Minibinder variants against 4a-hydroxytetrahydrobiopterin dehydratase

The target is 4a-hydroxytetrahydrobiopterin dehydratase, and the binding site lies mainly on its β-strands.

Target sequence: MKRSRKKARAATIHIYGAEPMNAPTGWAIVEQRLMREFEFPNFSSAKNFVDLISEVAEEVNHHPDLHLGWGYVVVELFTHDEEKITEKDTEMARRINALMED

The starting design is an 81-residue helical minibinder: SERERRRRMYVKRMLQMIDDTLKYMKLTESERRDLEELGEAIREGEDPRDVIELAAEIYKRHPRIGKIKRLVLFWLSMILQ

Predicted starting complex, target first:
Amino acid sequence: MKRSRKKARAATIHIYGAEPMNAPTGWAIVEQRLMREFEFPNFSSAKNFVDLISEVAEEVNHHPDLHLGWGYVVVELFTHDEEKITEKDTEMARRINALMED
Amino acid sequence: SERERRRRMYVKRMLQMIDDTLKYMKLTESERRDLEELGEAIREGEDPRDVIELAAEIYKRHPRIGKIKRLVLFWLSMILQ
Repeated sequence: MKRSRKKARAATIHIYGAEPMNAPTGWAIVEQRLMREFEFPNFSSAKNFVDLISEVAEEVNHHPDLHLGWGYVVVELFTHDEEKITEKDTEMARRINALMED
Repeated sequence: SERERRRRMYVKRMLQMIDDTLKYMKLTESERRDLEELGEAIREGEDPRDVIELAAEIYKRHPRIGKIKRLVLFWLSMILQ
């Protein structure tokens, strides 16, 4: 069964559309979006992270799509005006990564 | 194992999101049918690589539900890591 072949293909999954060669650390490219999941011990801390991202988004006037669940946040970045990932997205991804650093 | 625990977590999230979408969103019959097929493939434990291809095909047909399917694709990619 060909379906059990294992390769590094998982790390480059969803290459349909774009290669994930310049994604910031921890981010993957999925269907032409930069995406990353951040994990937290509870809902409250995940919600606080969403609030921090919101502050950065308002500061730079570039807003991600956010999915908040119990203990996690998934962030999606895309530049709608250009219908692609741009430097605004990769810079925002780096800013969001920095929020996890102390 | 920790890997198996994370796999089960991602499967649970995908199925919950699909079930919620089927229950709460206004879908065309075609969108509903395709999303049900995706949920069944995940539930049956099909190879994540095959499920990714199925989801990608569904997204081409139904751009309107692309955000939800992107999350599914993302979580499938996490399972493969």

At the site, target residues V30, M35, H67, Y72 and V74 offer nonpolar or aromatic surface among the charged E31, R33, E37, E39 and E76. All structures and effects on binding are computed, and none has been tested experimentally. Each design is made from and compared with the baseline, the best design so far.

The first design carries M17→V/A56→Q, in helices 1 and 3, where neither original residue holds a target contact. The pair is expected to help and enters the baseline. V17 grazes target H67, Q56 grazes target E31, and in a shifted pose binder R70 packs against target E76. The gain may reflect this repositioning.

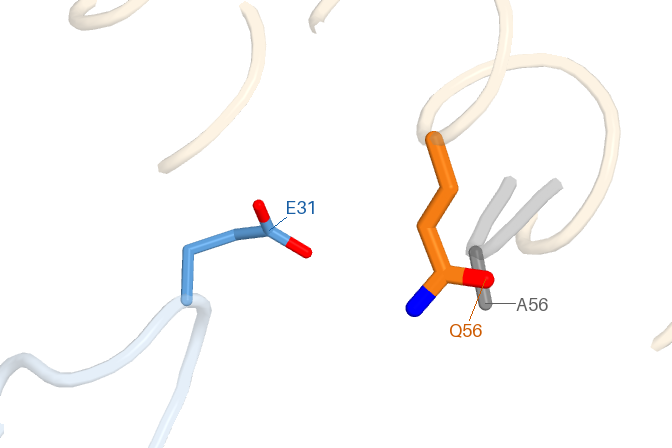
A56→Q near target E31, with the old side chain gray, the new one orange and the target blue. Dashes in these pictures mark polar contacts in a single prediction; the text follows the consensus of the predictions, so the two can differ.

R70→Y/F74→W alters helix 4. R70 lies against target E31, R33 and M35 and forms a salt bridge with E76, while F74 covers target V30, M35, R36, E37 and V74. The change is expected to hurt greatly. The pose moves, and despite new hydrogen bonds, Y70 lacks the salt bridge and W74 leaves target V30 and V74. Either loss could be responsible.

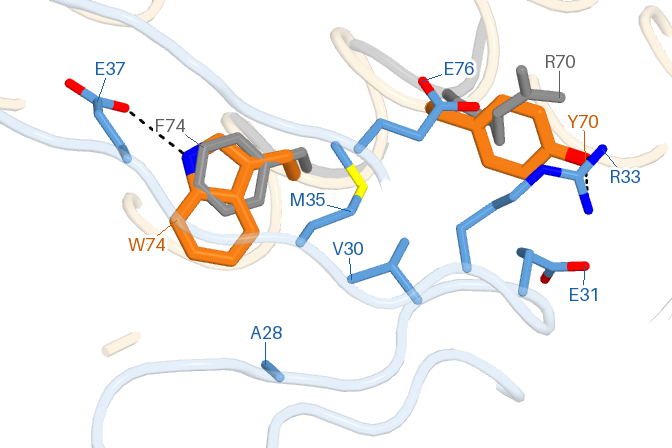
R70→Y/F74→W with target V30, R33, M35, E37 and E76.

R70→S/W75→K replaces the same arginine along with W75, which hydrogen-bonds to target E37 and rests on target Y72 and V74. These mutations are expected to hurt severely. The binder cannot be placed reliably, so its new contacts are unknown, though removing both a salt bridge and an aromatic ring is a plausible cause.

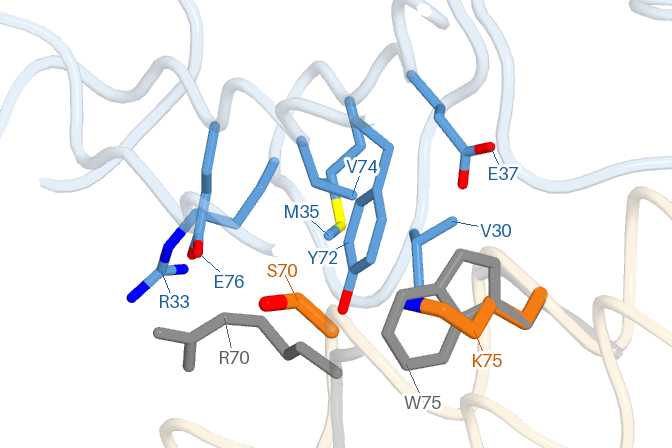
R70→S/W75→K overlaid on the baseline pose, with target E37, Y72, V74 and E76.

In M9→K/F74→L, the phenylalanine changes together with a helix 1 methionine that skims target E37 and E39. Little difference is expected, and the baseline stays. K9 forms a salt bridge with target E39, while L74 keeps target V30, M35 and V74 but not R36 or E37. Leucine may preserve the most useful nonpolar packing.

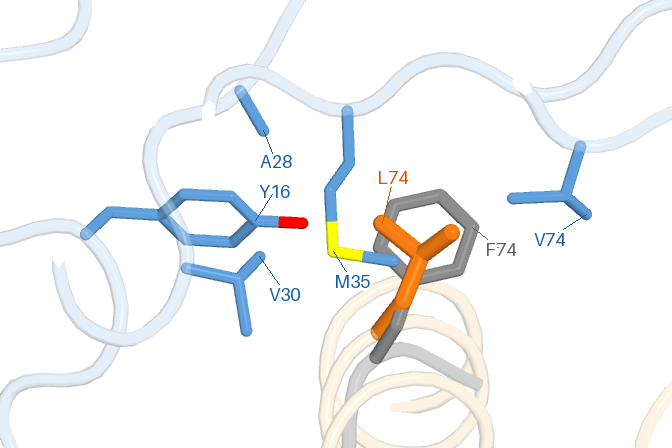
F74→L among target V30, M35 and V74.

M9→K/Y59→E repeats the lysine and replaces a helix 3 tyrosine with no stable target contact. The expected effect is neutral. K9 again pairs with target E39, but E59 sits near the like-charged target E31, and binder R70 loses packing with target E31 and M35. Gains and losses may cancel.

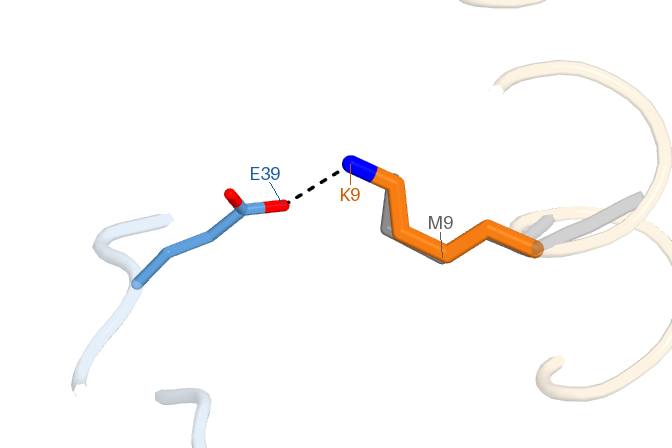
M9→K beside target E39.

R13→M/S77→I changes R13 in helix 1, which forms a salt bridge with target E37 and leans on Y72, and S77 in helix 4, which brushes target V30. This is expected to hurt substantially. M13 packs against both former partners and I77 against target Y16 and V30, suggesting that added nonpolar contact does not replace the charge pair.

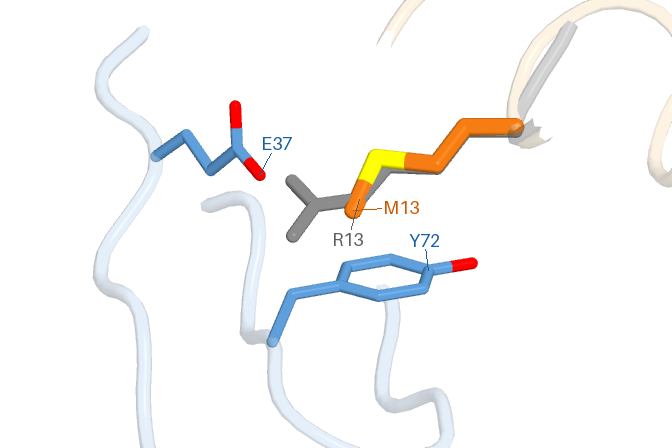
R13→M with target E37 and Y72.

F74→N/Q81→H alters the broadly packed phenylalanine and the terminal residue, which has no lasting target contact. The pair is expected to hurt greatly. N74 retains only target M35, and H81 stays free. Binder M78 gains packing with target E37, but a small polar amide probably covers the nonpolar patch poorly.

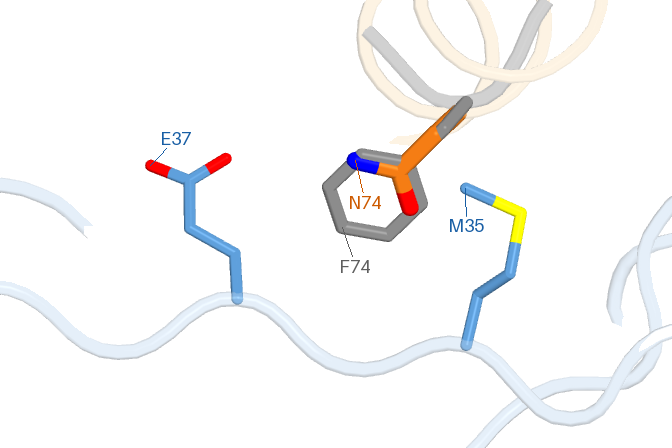
F74→N with target M35 and E37.

In Y59→W/L71→S, the tyrosine has no steady target partner, whereas L71 in helix 4 sits against target H67 and V74. The mutations are expected to hurt considerably. W59 finds no partner either, and S71 only grazes target H67 and E76, making lost leucine packing the likelier cause.

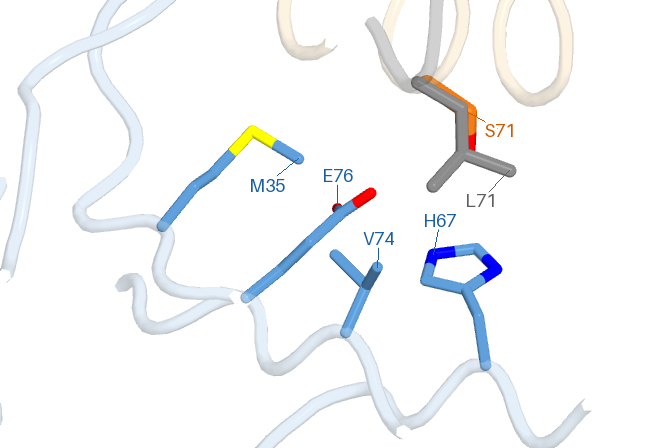
L71→S with target H67, V74 and E76.

Q56→D/Y59→E puts two acids in helix 3, where Q56 lightly touches target E31 and Y59 is unengaged. They are expected neither to help nor to hurt. D56 loses that touch, E59 lies near target E31, and binder R13 gains packing with target E37. Any repulsion appears small or offset.

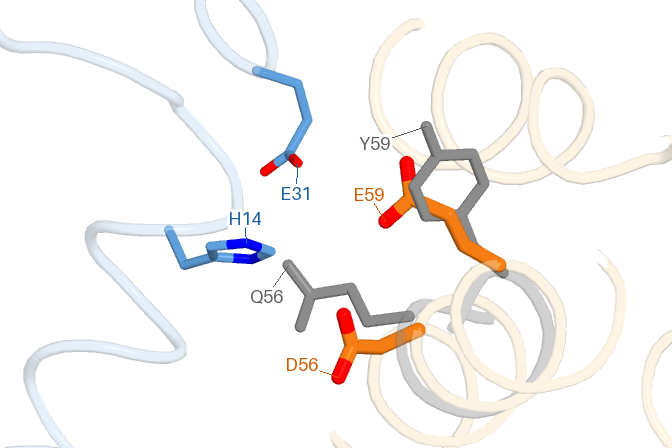
Q56→D/Y59→E with target H14 and E31.

R13→Y/W75→Y replaces two residues that both contact target E37 and Y72. The exchange is expected to hurt severely. No dependable pose emerges, but tyrosine has neither arginine's charge nor tryptophan's larger ring, and either difference could matter.

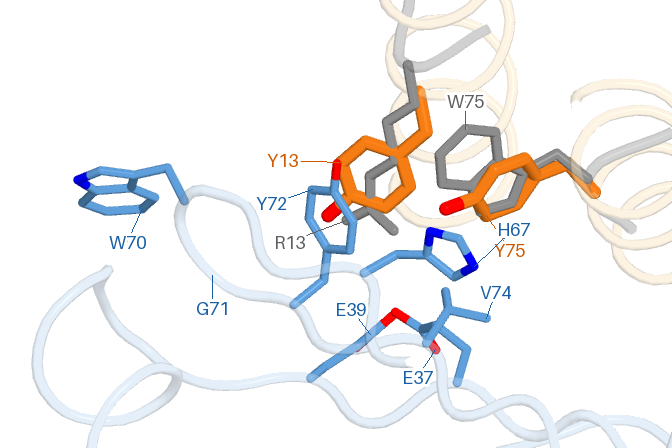
R13→Y/W75→Y with target E37, E39, Y72 and V74.

Y10→H/Q56→N changes residues in helices 1 and 3 that brush target E37 and E31, respectively. Expected to help, this design becomes the baseline. H10 hydrogen-bonds to target E37, N56 still brushes E31, and binder R70 loses packing with target E76. The hydrogen bond may explain the gain, although neither mutation is tested alone.

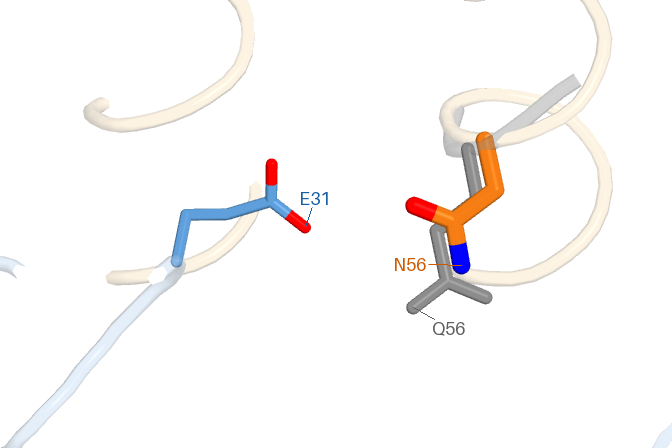
Q56→N beside target E31.

D50→Q/F74→R replaces a helix 3 aspartate paired with target R9, and the phenylalanine on the nonpolar patch. It is expected to hurt greatly. Q50 merely grazes target R5, while R74 meets target A28, V30 and M35 but leaves R36, E37 and V74. Both the lost salt bridge and a charge on nonpolar surface may contribute.

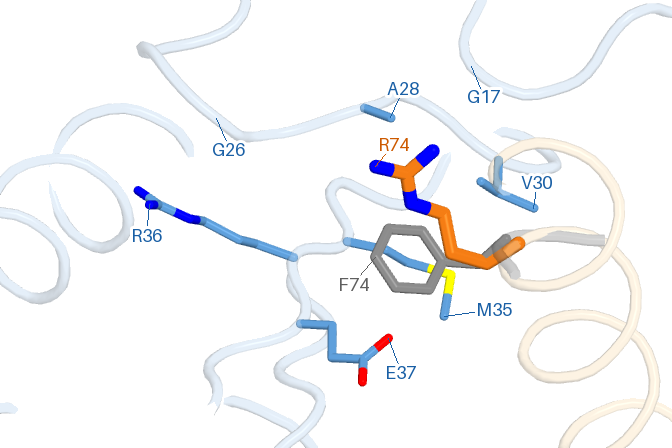
F74→R with target A28, V30, M35 and E37.

In R6→G/E57→F, the helix 1 arginine forms a salt bridge with target E39 and the helix 3 glutamate skims target S4. No appreciable change is expected, and neither mutation is kept. Neither new residue holds a target contact, so this salt bridge seems dispensable, perhaps because binder R13 also reaches target E39.

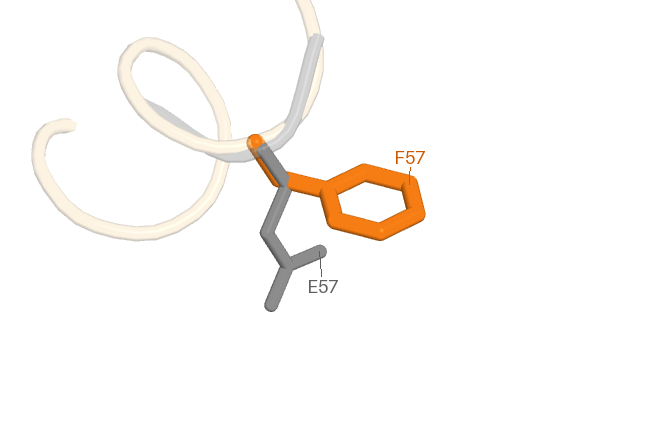
E57→F, with no target residue close enough to draw.

R49→S/K69→R changes R49 in helix 3, near the like-charged target R9, and K69 in helix 4, which packs and pairs with target E31. The combination is expected to hurt. S49 brushes target K6, A8 and T12, and R69 keeps the salt bridge without the packing. These small differences do not clearly explain the result.

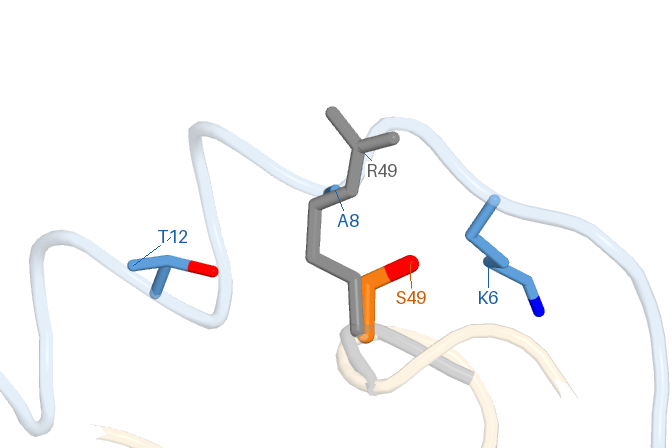
R49→S with target K6, A8 and T12.

R13→V/L54→D removes the arginine that bridges target E37 and E39 and rests on Y72, plus a helix 3 leucine with no stable target contact. This is expected to hurt badly. V13 keeps only target Y72, and new salt bridges from binder R5 and K67 to target E39 and D65 do not compensate. The lost arginine probably matters, and D54 may also destabilize the binder.

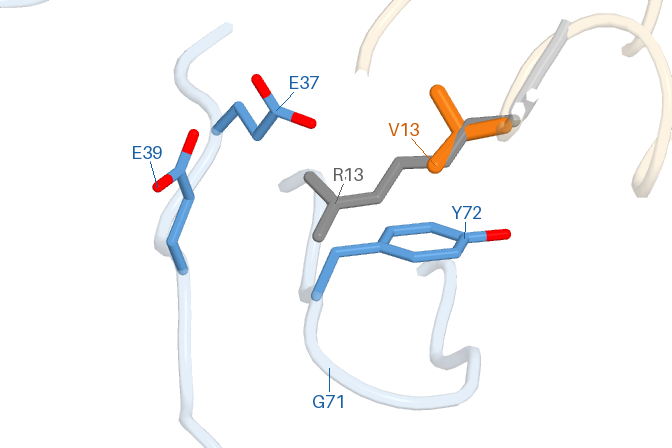
R13→V with target E37, E39 and Y72.

E46→Q/K69→Y alters a loop residue without a target partner and the lysine paired with target E31. The mutations are expected to help, and both join the baseline. Neither new residue holds a target contact, but binder Y59 now packs against target E31 and binder R70 regains packing with target E76. The benefit may therefore be indirect.

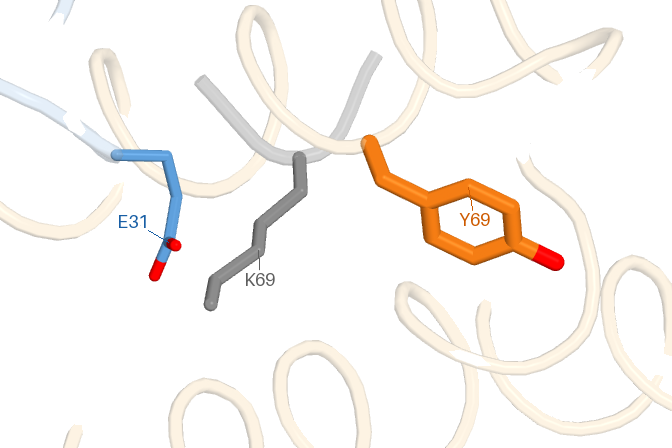
K69→Y near target E31.

R6→A/F74→V shortens R6, now only brushing target E37 and E39, and the extensively packed F74. Together they are expected to hurt greatly. A6 makes no steady contact, and in a shifted pose the new valine reaches only target V30 and M35. It is probably too short to span the patch.

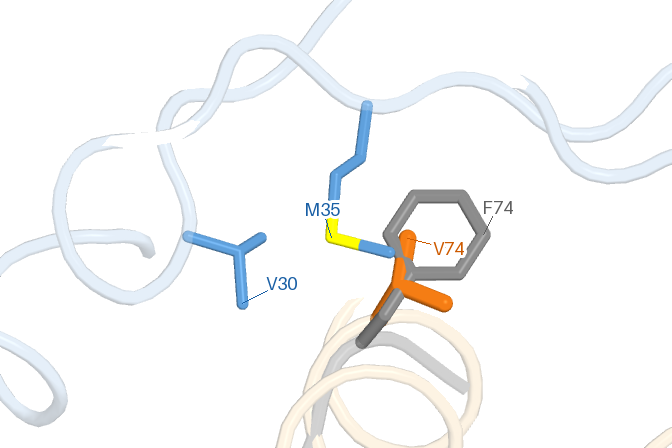
F74→V with target V30 and M35.

In V17→P/E44→R, the valine grazes target H67 and the helix 2 glutamate has no target partner. The design is expected to hurt binding substantially. Neither replacement engages the target, the pose moves, and binder M9, Y59 and R70 lose packing with target E39, E31 and E76, respectively. Proline may distort helix 1.

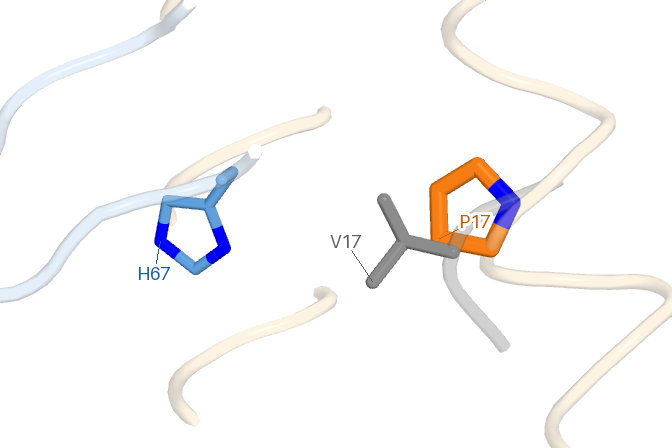
V17→P near target H67.

N56→F/F74→Y replaces the asparagine skimming target E31 and adds a hydroxyl to the ring on the nonpolar patch. The pair is expected to hurt. F56 packs against target E31, while Y74 gains target A28 and a hydrogen bond to the E37 backbone but loses target V74. The pose shifts and binder H10 loses its hydrogen bond, possibly the cost of accommodating the hydroxyl.

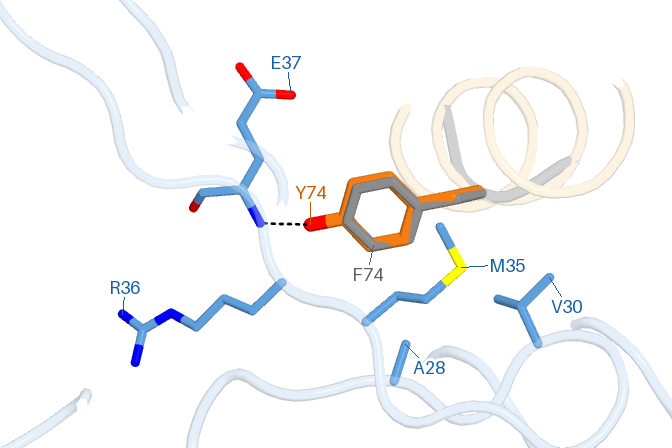
F74→Y with target A28, V30, M35, R36 and E37.

The best design overall carries Y10→H/M17→V/E46→Q/A56→N/K69→Y, which together are expected to help greatly relative to the start. Its interface is predicted with confidence, and its sequence is: SERERRRRMHVKRMLQVIDDTLKYMKLTESERRDLEELGEAIREGQDPRDVIELANEIYKRHPRIGKIYRLVLFWLSMILQ

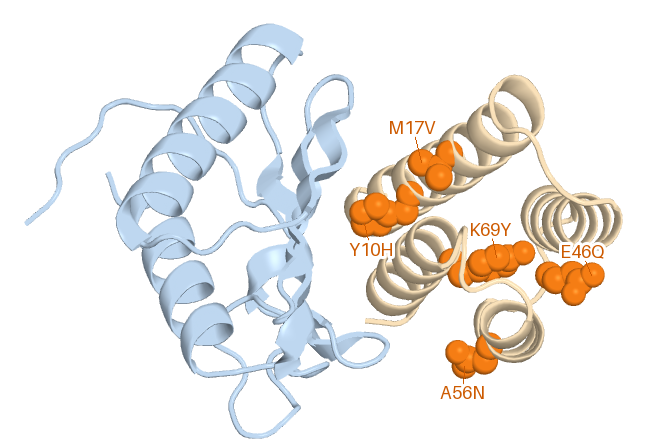
The final complex, with the target pale blue, the binder pale orange and side chains that differ from the start as orange spheres.

The predictions favor an interface carried by binder helix 4 and supported by helix 1. Position 74 suits a nonpolar side chain that reaches target V30, M35 and V74 together, namely phenylalanine, with leucine tolerated alongside M9→K. Nearby, they favor leucine at 71 against target H67 and V74, tryptophan at 75 against target Y72 and E37, and arginine at 70 paired with target E76. In helix 1, arginine at 13 complements target E37 and E39, and histidine at 10 adds a hydrogen bond.

Designs fare worse in the models when they lose binder R13, R70, L71 or W75, place a polar, charged, short or oversized residue at 74, or put proline at 17. Binder positions 6, 9, 56 and 57 appear more permissive, and extra salt bridges do not reliably help. Because the mutations come in pairs, these preferences for single positions remain inferences.